A binder at this site had to cover exposed hydrophobic side chains while also accommodating the charged residues around them and the polar backbone of a strand. The target was a bacterial polymerase nucleotidyl transferase domain-containing protein, and the binder was a three-helix minibinder of 78 residues. All structures and binding outcomes here were computed, and none was measured.

Target sequence: MLVSKHTVLSGAKRNQADKISQEFANNVRKKLGNRIKQIILFGSRARGDFYEGSDYDILIVLNKREKDFQEVILDESVEIMNKYYALIGCIVCDEKEWERKKRFPLGLNILKEGFEL

Starting binder sequence: PSLKEIKEQLLIIAAYMAKLKDLIKKGAANREILEFARFIRRKIKKMKLYPELKEKAIAFIEYVEEFFEELVEEEEAQ

Computed backbone of the complex, before any changes:
């Protein structure tokens, strides 16, 4: 009966959003390997209520936050901006930080509306 | 701002972020990286960018700042 609009994206716009966010996630996973525990798209792109030119909200959960992950994430964000004129806004946590965030408003929203990439 | 202007400003942001990434890659001191991230955030804050995009770009740079603030604090405490 009750259908959540937060889990459905419209056709053509969803296809492009999936492409850009998936490309970012794929490239980050390729470079960081098993340090990546989750990559989650959330916010307006996940809800389907975005506009043309909307940014992407992405959560990255790492097993460990080391200095080299920032280089990788910045590099891939820059490539996406140059290629697609799309801003990737990243939140990066280790697993313990993510477990804590799950209990607060931002984390609860990510759990409710997010799509694992 | 027009779509063209938004795209142009995103490219400027990308150039700043590329320089920040290059600093990290070459092994610059954590304080140098932190101060440049703060510089970028202040520059972005002054841009006439669409408000939601500006807010998001600033938030992303602030997450980078927070990481390097922790590293600088650890170094200076030792």
């Amino acid at each position: 009966m009750l259908v959540s609009k937060h889990t459905v994206l419209s056709g053509a716009k969803r296809n492009q959003a999936d492409k850009i966010s998936q490309e970012f996630a794929n490239n980050v996973r390729k470079k960081l390997g098993n340090r990546i525990k989750q990559i989650i798209l959330f916010g307006s792109r996940a809800r389907g209520d975005f506009y043309e030119g909307s940014d992407y909200d992405i959560l990255i959960v790492l097993n460990k936050r080391e200095k080299d992950f920032q280089e990788v994430i910045l590099d891939e964000s820059v490539e996406i901006m140059n290629k697609y004129y799309a801003l990737i806004g990243c939140i990066v946590c280790d697993e313990k930080e993510w477990e804590r965030k799950k209990r607060f408003p931002l984390g609860l929203n990510i759990l409710k509306e997010g799509f694992e990439l | 701002p027009s779509l063209k202007e938004i795209k142009e400003q995103l490219l400027i942001i990308a150039a700043y972020m590329a320089k920040l990434k290059d600093l990290i890659k070459k092994g610059a001191a954590n304080r140098e990286i932190l101060e440049f991230a703060r510089f970028i955030r202040r520059k972005i804050k002054k841009m006439k960018l669409y408000p939601e995009l500006k807010e998001k770009a600033i938030a992303f740079i602030e997450y980078v700042e927070e990481f390097f603030e922790e590293l600088v604090e650890e170094e200076e405490a030792q």

In the starting model, binder helix 1 lay along the target helix running from K67 to N82 and reached the loop residue Y85. Helix 2 met target K67, while helix 3 crossed target D55, L87, the strand at C90 and the stretch around R65.

The I33Q variant was predicted to bind far less avidly than the starting design. Binder I33, in helix 2, had only grazed target K67, yet with glutamine there the complex could not be modelled reliably. So slight a contact did not explain the loss; the isoleucine may have supported the binder's own fold.

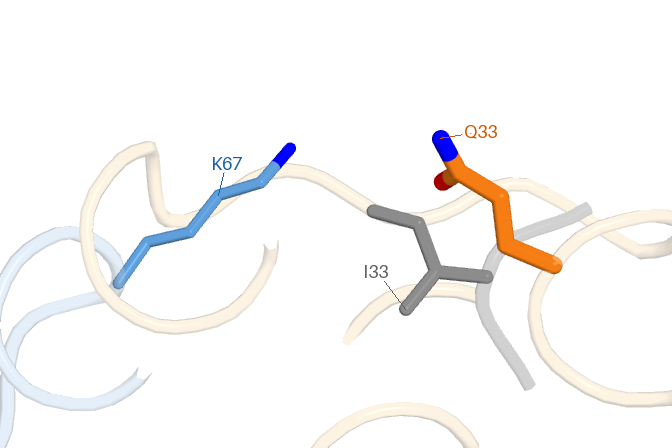
I33Q laid onto the earlier design's pose beside target K67, with the old side chain gray, the new one orange and the target blue. These views use one predicted model apiece and draw its polar contacts as dashes; the discussion ignores those that don't recur across predictions.

With L53I, the modelled complex seemed about as tightly bound as the start, which remained the best design so far. Binder L53, in helix 3, had rested against target L87, and isoleucine only brushed it. Close hydrophobic packing there apparently contributed little.

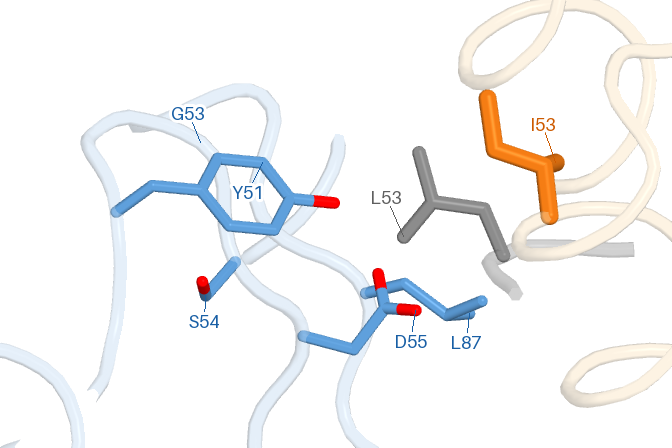
L53I near target Y51, D55 and L87.

Computed against the starting design, Y63Q was positive for binding and was carried forward. The tyrosine in binder helix 3 had leaned on target I91. Glutamine kept that contact and added hydrogen bonds to the backbone of target C90 and V92, suggesting that an amide, both donor and acceptor, suited this strand better than a ring. Elsewhere, binder F67 gained contact with target E66, and binder E70 lost its salt bridge to target R65.

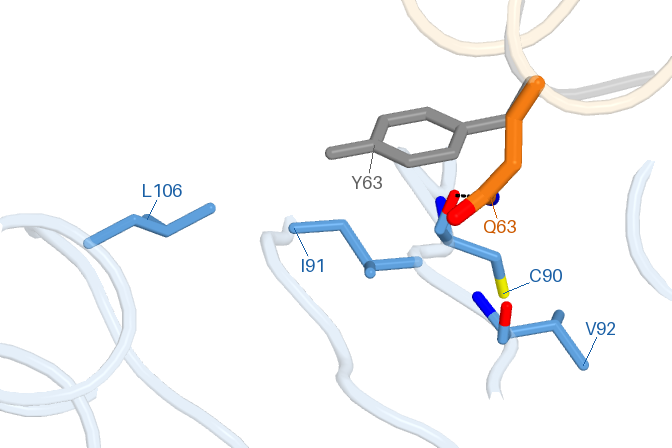
Y63Q beside target C90, I91 and V92.

K7P and K25R were evaluated together, and the prediction was strongly unfavorable relative to the Y63Q design. The helix 1 lysines had touched target Y85 and E71, respectively, and the variant had no dependable placement. Proline disrupts helices whereas arginine preserves charge, so K7P was the likelier cause, although neither was tested alone.

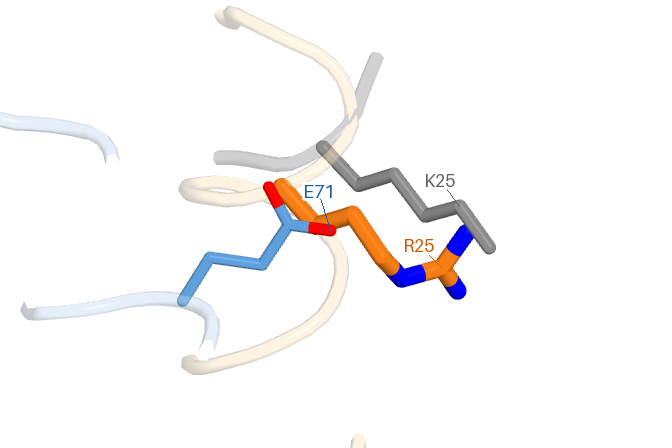
K25R laid onto the earlier design's pose beside target E71.

For K7R with F67A, the binding prediction was strongly unfavorable, and the binder's position became uncertain. Binder K7 had touched target Y85, while binder F67 had spread across target R65, E66, K67, F69 and Q70. Removing that broad aromatic surface probably mattered more than exchanging one positive side chain for another.

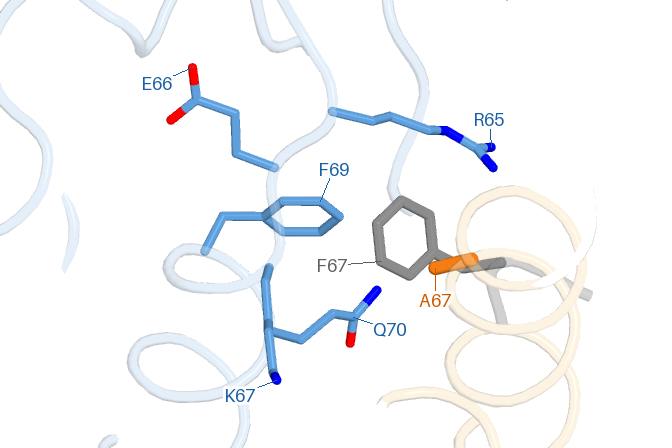
F67A among target R65, E66, K67, F69 and Q70.

The M17L variant was expected to bind about as well as the best design so far and was not kept. Methionine in helix 1 had spanned target L74 and M81, whereas the shorter leucine reached only L74. The extra reach appeared dispensable.

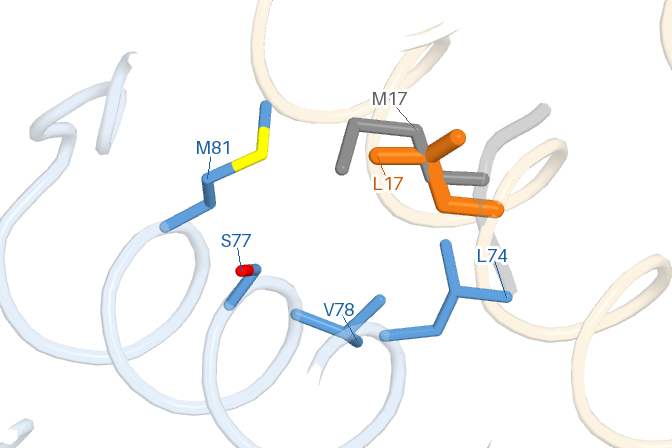
M17L near target L74, V78 and M81.

With K7Q and I13L, the modelled complex seemed more tightly bound, and both substitutions joined Y63Q. Binder position 7 still lay against target Y85, and position 13 against target M81, so the contacts did not explain the gain. Leucine's greater preference for helices or the removal of a charge may have helped, but the effects were not separated.

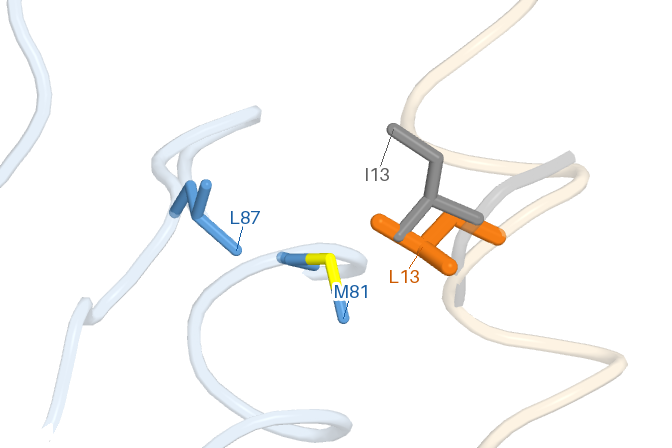
I13L beside target M81 and L87.

Computed against this new best design, L10W with K25Y was strongly negative for binding. Binder L10 had contacted target Y85, and binder K25 had lain against target E71; afterward, no convincing arrangement emerged. The large rings may have crowded helix 1, and tyrosine also removed a positive charge beside an acidic residue.

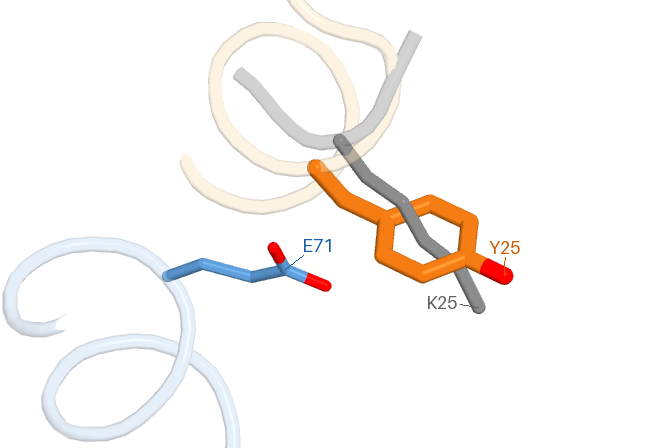
K25Y laid onto the earlier design's pose beside target E71.

F60I and F67H were assessed as a pair, and the computed call was strongly unfavorable. Binder position 60 exchanged target I73, L74 and C90 for L87 and G89. At binder position 67, histidine retained only target Q70 from the broad patch that phenylalanine had covered. Reduced hydrophobic coverage by helix 3 was a plausible cause.

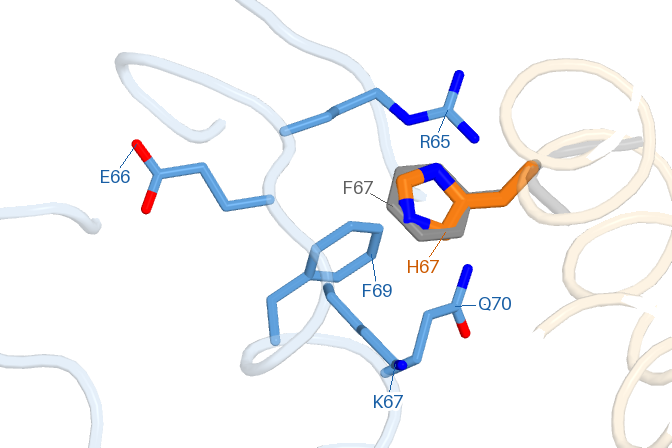
F67H among target R65, E66, K67, F69 and Q70.

For K21N with Q63Y, predicted binding was far poorer, and the model gave no trustworthy complex. Binder K21 had lain across target E71 and L74 and formed a salt bridge with D75, which neutral asparagine could not reproduce. Restoring tyrosine also removed the amide bonded to the target strand. Tyrosine had already fared worse there, so the separate cost of K21N remained unknown.

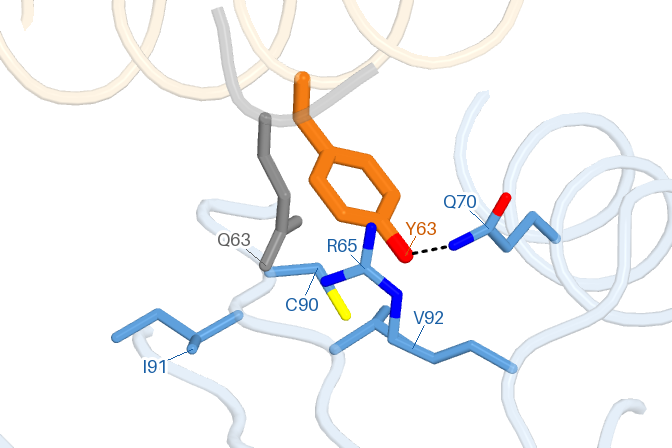
Q63Y near target C90, I91 and V92.

The variant combining A14L and A18I was predicted to bind far less avidly than the best design so far. These binder alanines had faced target M81 and V78, respectively, and their replacements left the binding arrangement unresolved. The helices probably approached too closely to admit both larger side chains, even hydrophobic ones.

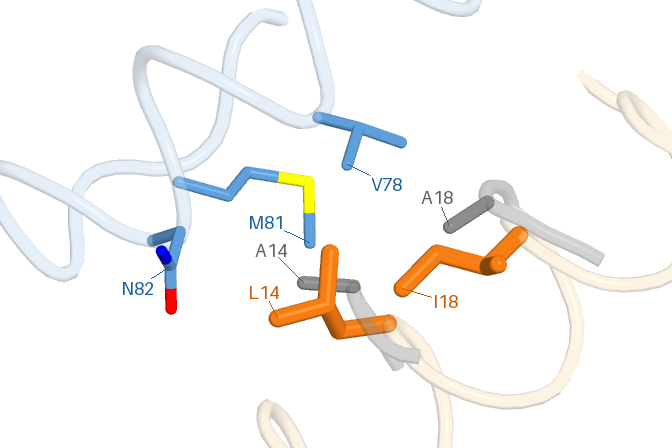
A14L and A18I facing target V78, M81 and N82.

With L13M, the modelled complex seemed just as tightly bound, and leucine stayed. Both side chains touched target M81, suggesting that this helix 1 position accepted more than one hydrophobic shape.

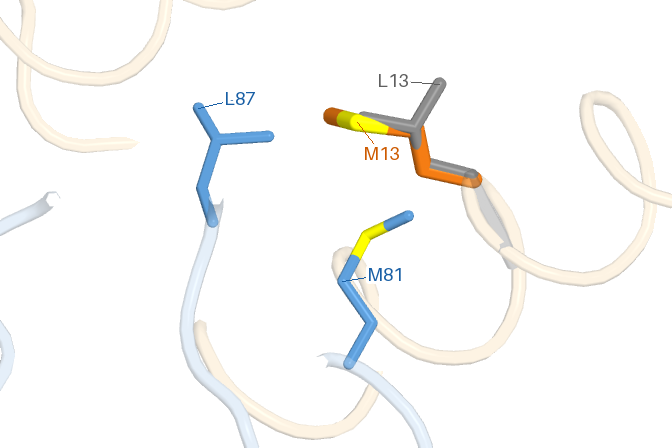
L13M beside target M81 and L87.

Computed against the best design so far, A14G with N30M was negative for binding. Glycine only skimmed target V78 and M81, and methionine gave up the hydrogen bond from binder N30 to target K67. Binder L10 shifted from target Y85 to M81, while binder M17 gained target V78. The lost bond, thinner packing or a more flexible helix could each have contributed.

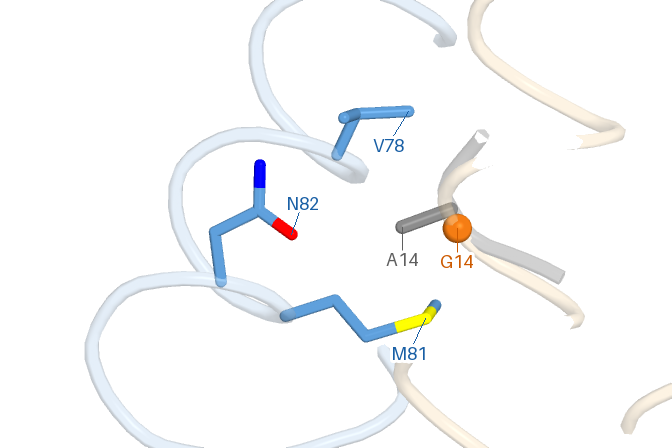
A14G facing target V78, M81 and N82.

I6H and L53T were evaluated together; the prediction was favorable, and both were carried forward. Threonine preserved leucine's contacts with target D55 and L87 and added a hydrogen bond to D55. Binder I6 had lacked a steady partner, and histidine merely grazed target G53. The hydroxyl beside a carboxylate offered the clearest explanation, though it was not isolated.

Other contacts changed too. Binder E52 no longer sat close to the like charge of target D55, and binder L10 gained target A86. Binder Q63 and F68 lost packing against target V92 and Q70, respectively.

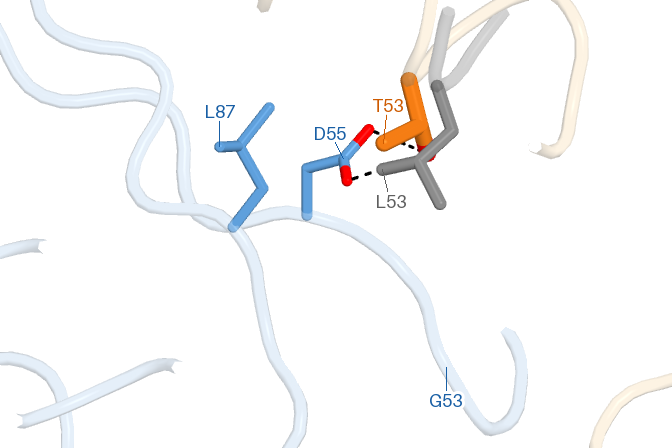
L53T beside target G53, D55 and L87.

For F60V, the prediction was essentially no effect, and phenylalanine was retained. Valine touched target G89 in place of I73, L74 and C90, and binder M17 lost target L74. The ring's contacts thus appeared dispensable. This pointed toward F67H as the costlier half of the earlier F60I and F67H pair, although the replacement and background differed.

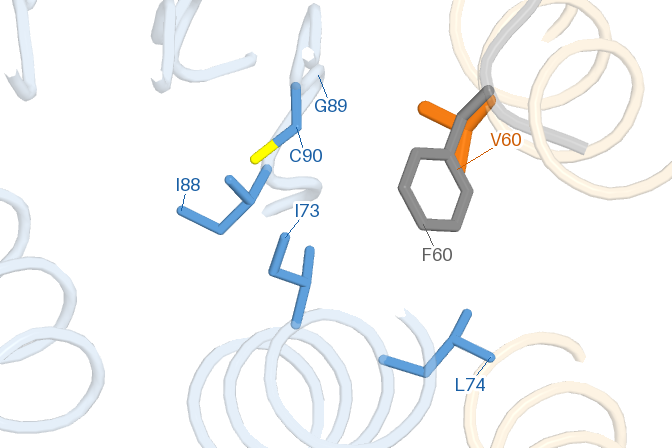
F60V near target I73, L74, G89 and C90.

The variant carrying Q7L and I24Q was expected to bind far less avidly than the best design so far. Leucine still met target Y85, but binder position 24 moved from target K67 to E71, and binder L10 lost target A86. Isoleucine may have been useful cover for the hydrocarbon portion of that lysine, though Q7L could also have contributed.

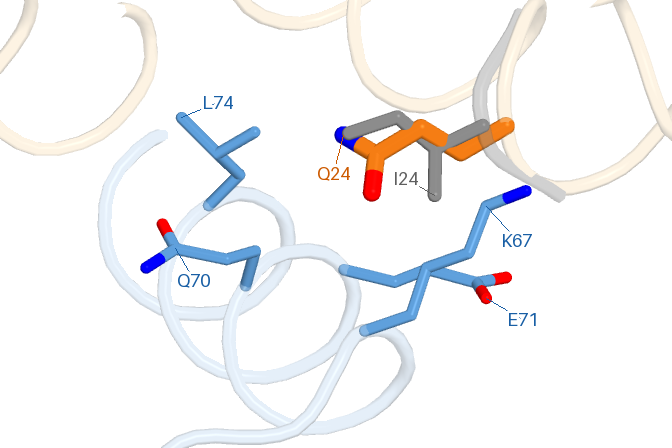
I24Q near target K67, Q70 and E71.

With A14L and L71E, the modelled complex seemed far more loosely bound. Binder L71 had scarcely reached target K67, whereas glutamate formed a salt bridge with it. Leucine at binder position 14 kept target M81 and added Y85, while binder K21 and F60 gained target V78 and S77. However, binder L3, L10 and L13 lost target E52, A86 and M81, respectively. Added bulk at position 14 may have displaced the early part of helix 1, outweighing the new contacts.

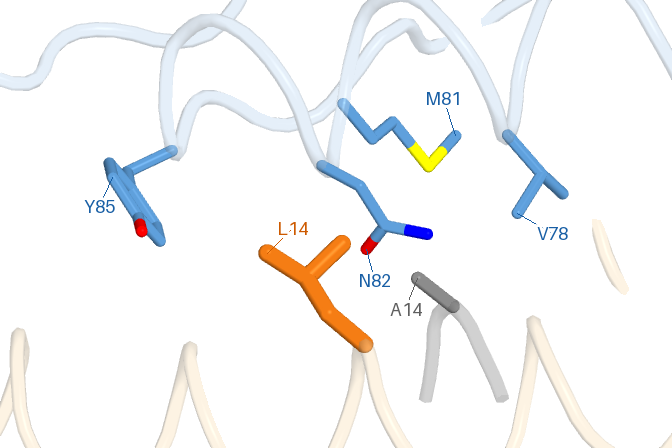
A14L facing target M81, N82 and Y85.

Computed against the best design so far, A14I with K21Y was strongly negative for binding. Isoleucine reached target N82 as well as M81. Tyrosine still touched target D75 but gave up the lysine's salt bridge and its packing against target E71 and L74. Binder L3, L13 and A18 also lost target E52, M81 and V78, respectively, again suggesting a poorly seated helix 1.

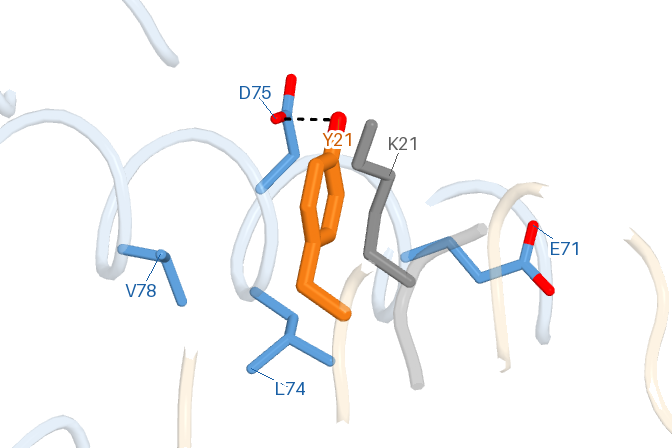
K21Y near target E71, L74 and D75.

The best design overall carried I6H, K7Q, I13L, L53T and Y63Q. It had a confidently modelled interface and was predicted to bind far better than the start.

Final binder sequence: PSLKEHQEQLLILAAYMAKLKDLIKKGAANREILEFARFIRRKIKKMKLYPETKEKAIAFIEQVEEFFEELVEEEEAQ

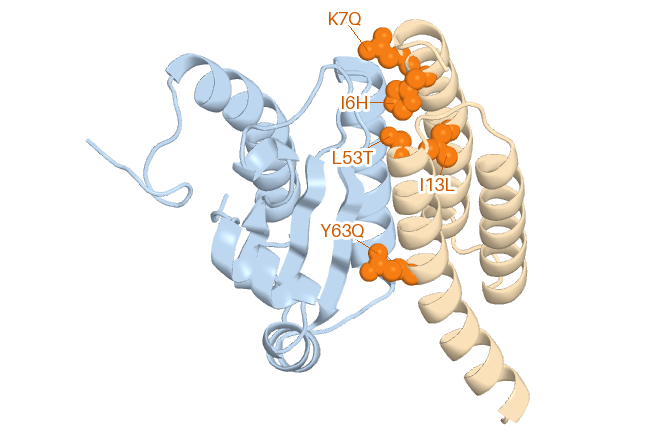
The whole final complex, with the target pale blue, the binder pale orange and side chains that differ from the start as orange spheres.

On binder helix 3, the predictions favored polar side chains where the target offered hydrogen-bond partners. The clearest case was Q63 against the backbone of target C90 and V92, followed by T53 against target D55, which arrived together with H6. Binder K56 formed salt bridges with target D55 and D57 but was never varied. Phenylalanine appeared preferable at binder position 67, over the target stretch from R65 to Q70, whereas position 60 tolerated valine.

On binder helix 1, the predictions favored Q7 paired with L13, small alanines at 14 and 18 against target M81 and V78, lysine at 21 for target D75, and isoleucine at 24 against target K67. Positions 13 and 17 accepted either leucine or methionine. The predictions argued against glutamine at binder position 33 and, on the less certain evidence of paired substitutions, against proline in helix 1, large rings at 10 and 25, glycine or added bulk at 14, and the loss of binder K21 or F67.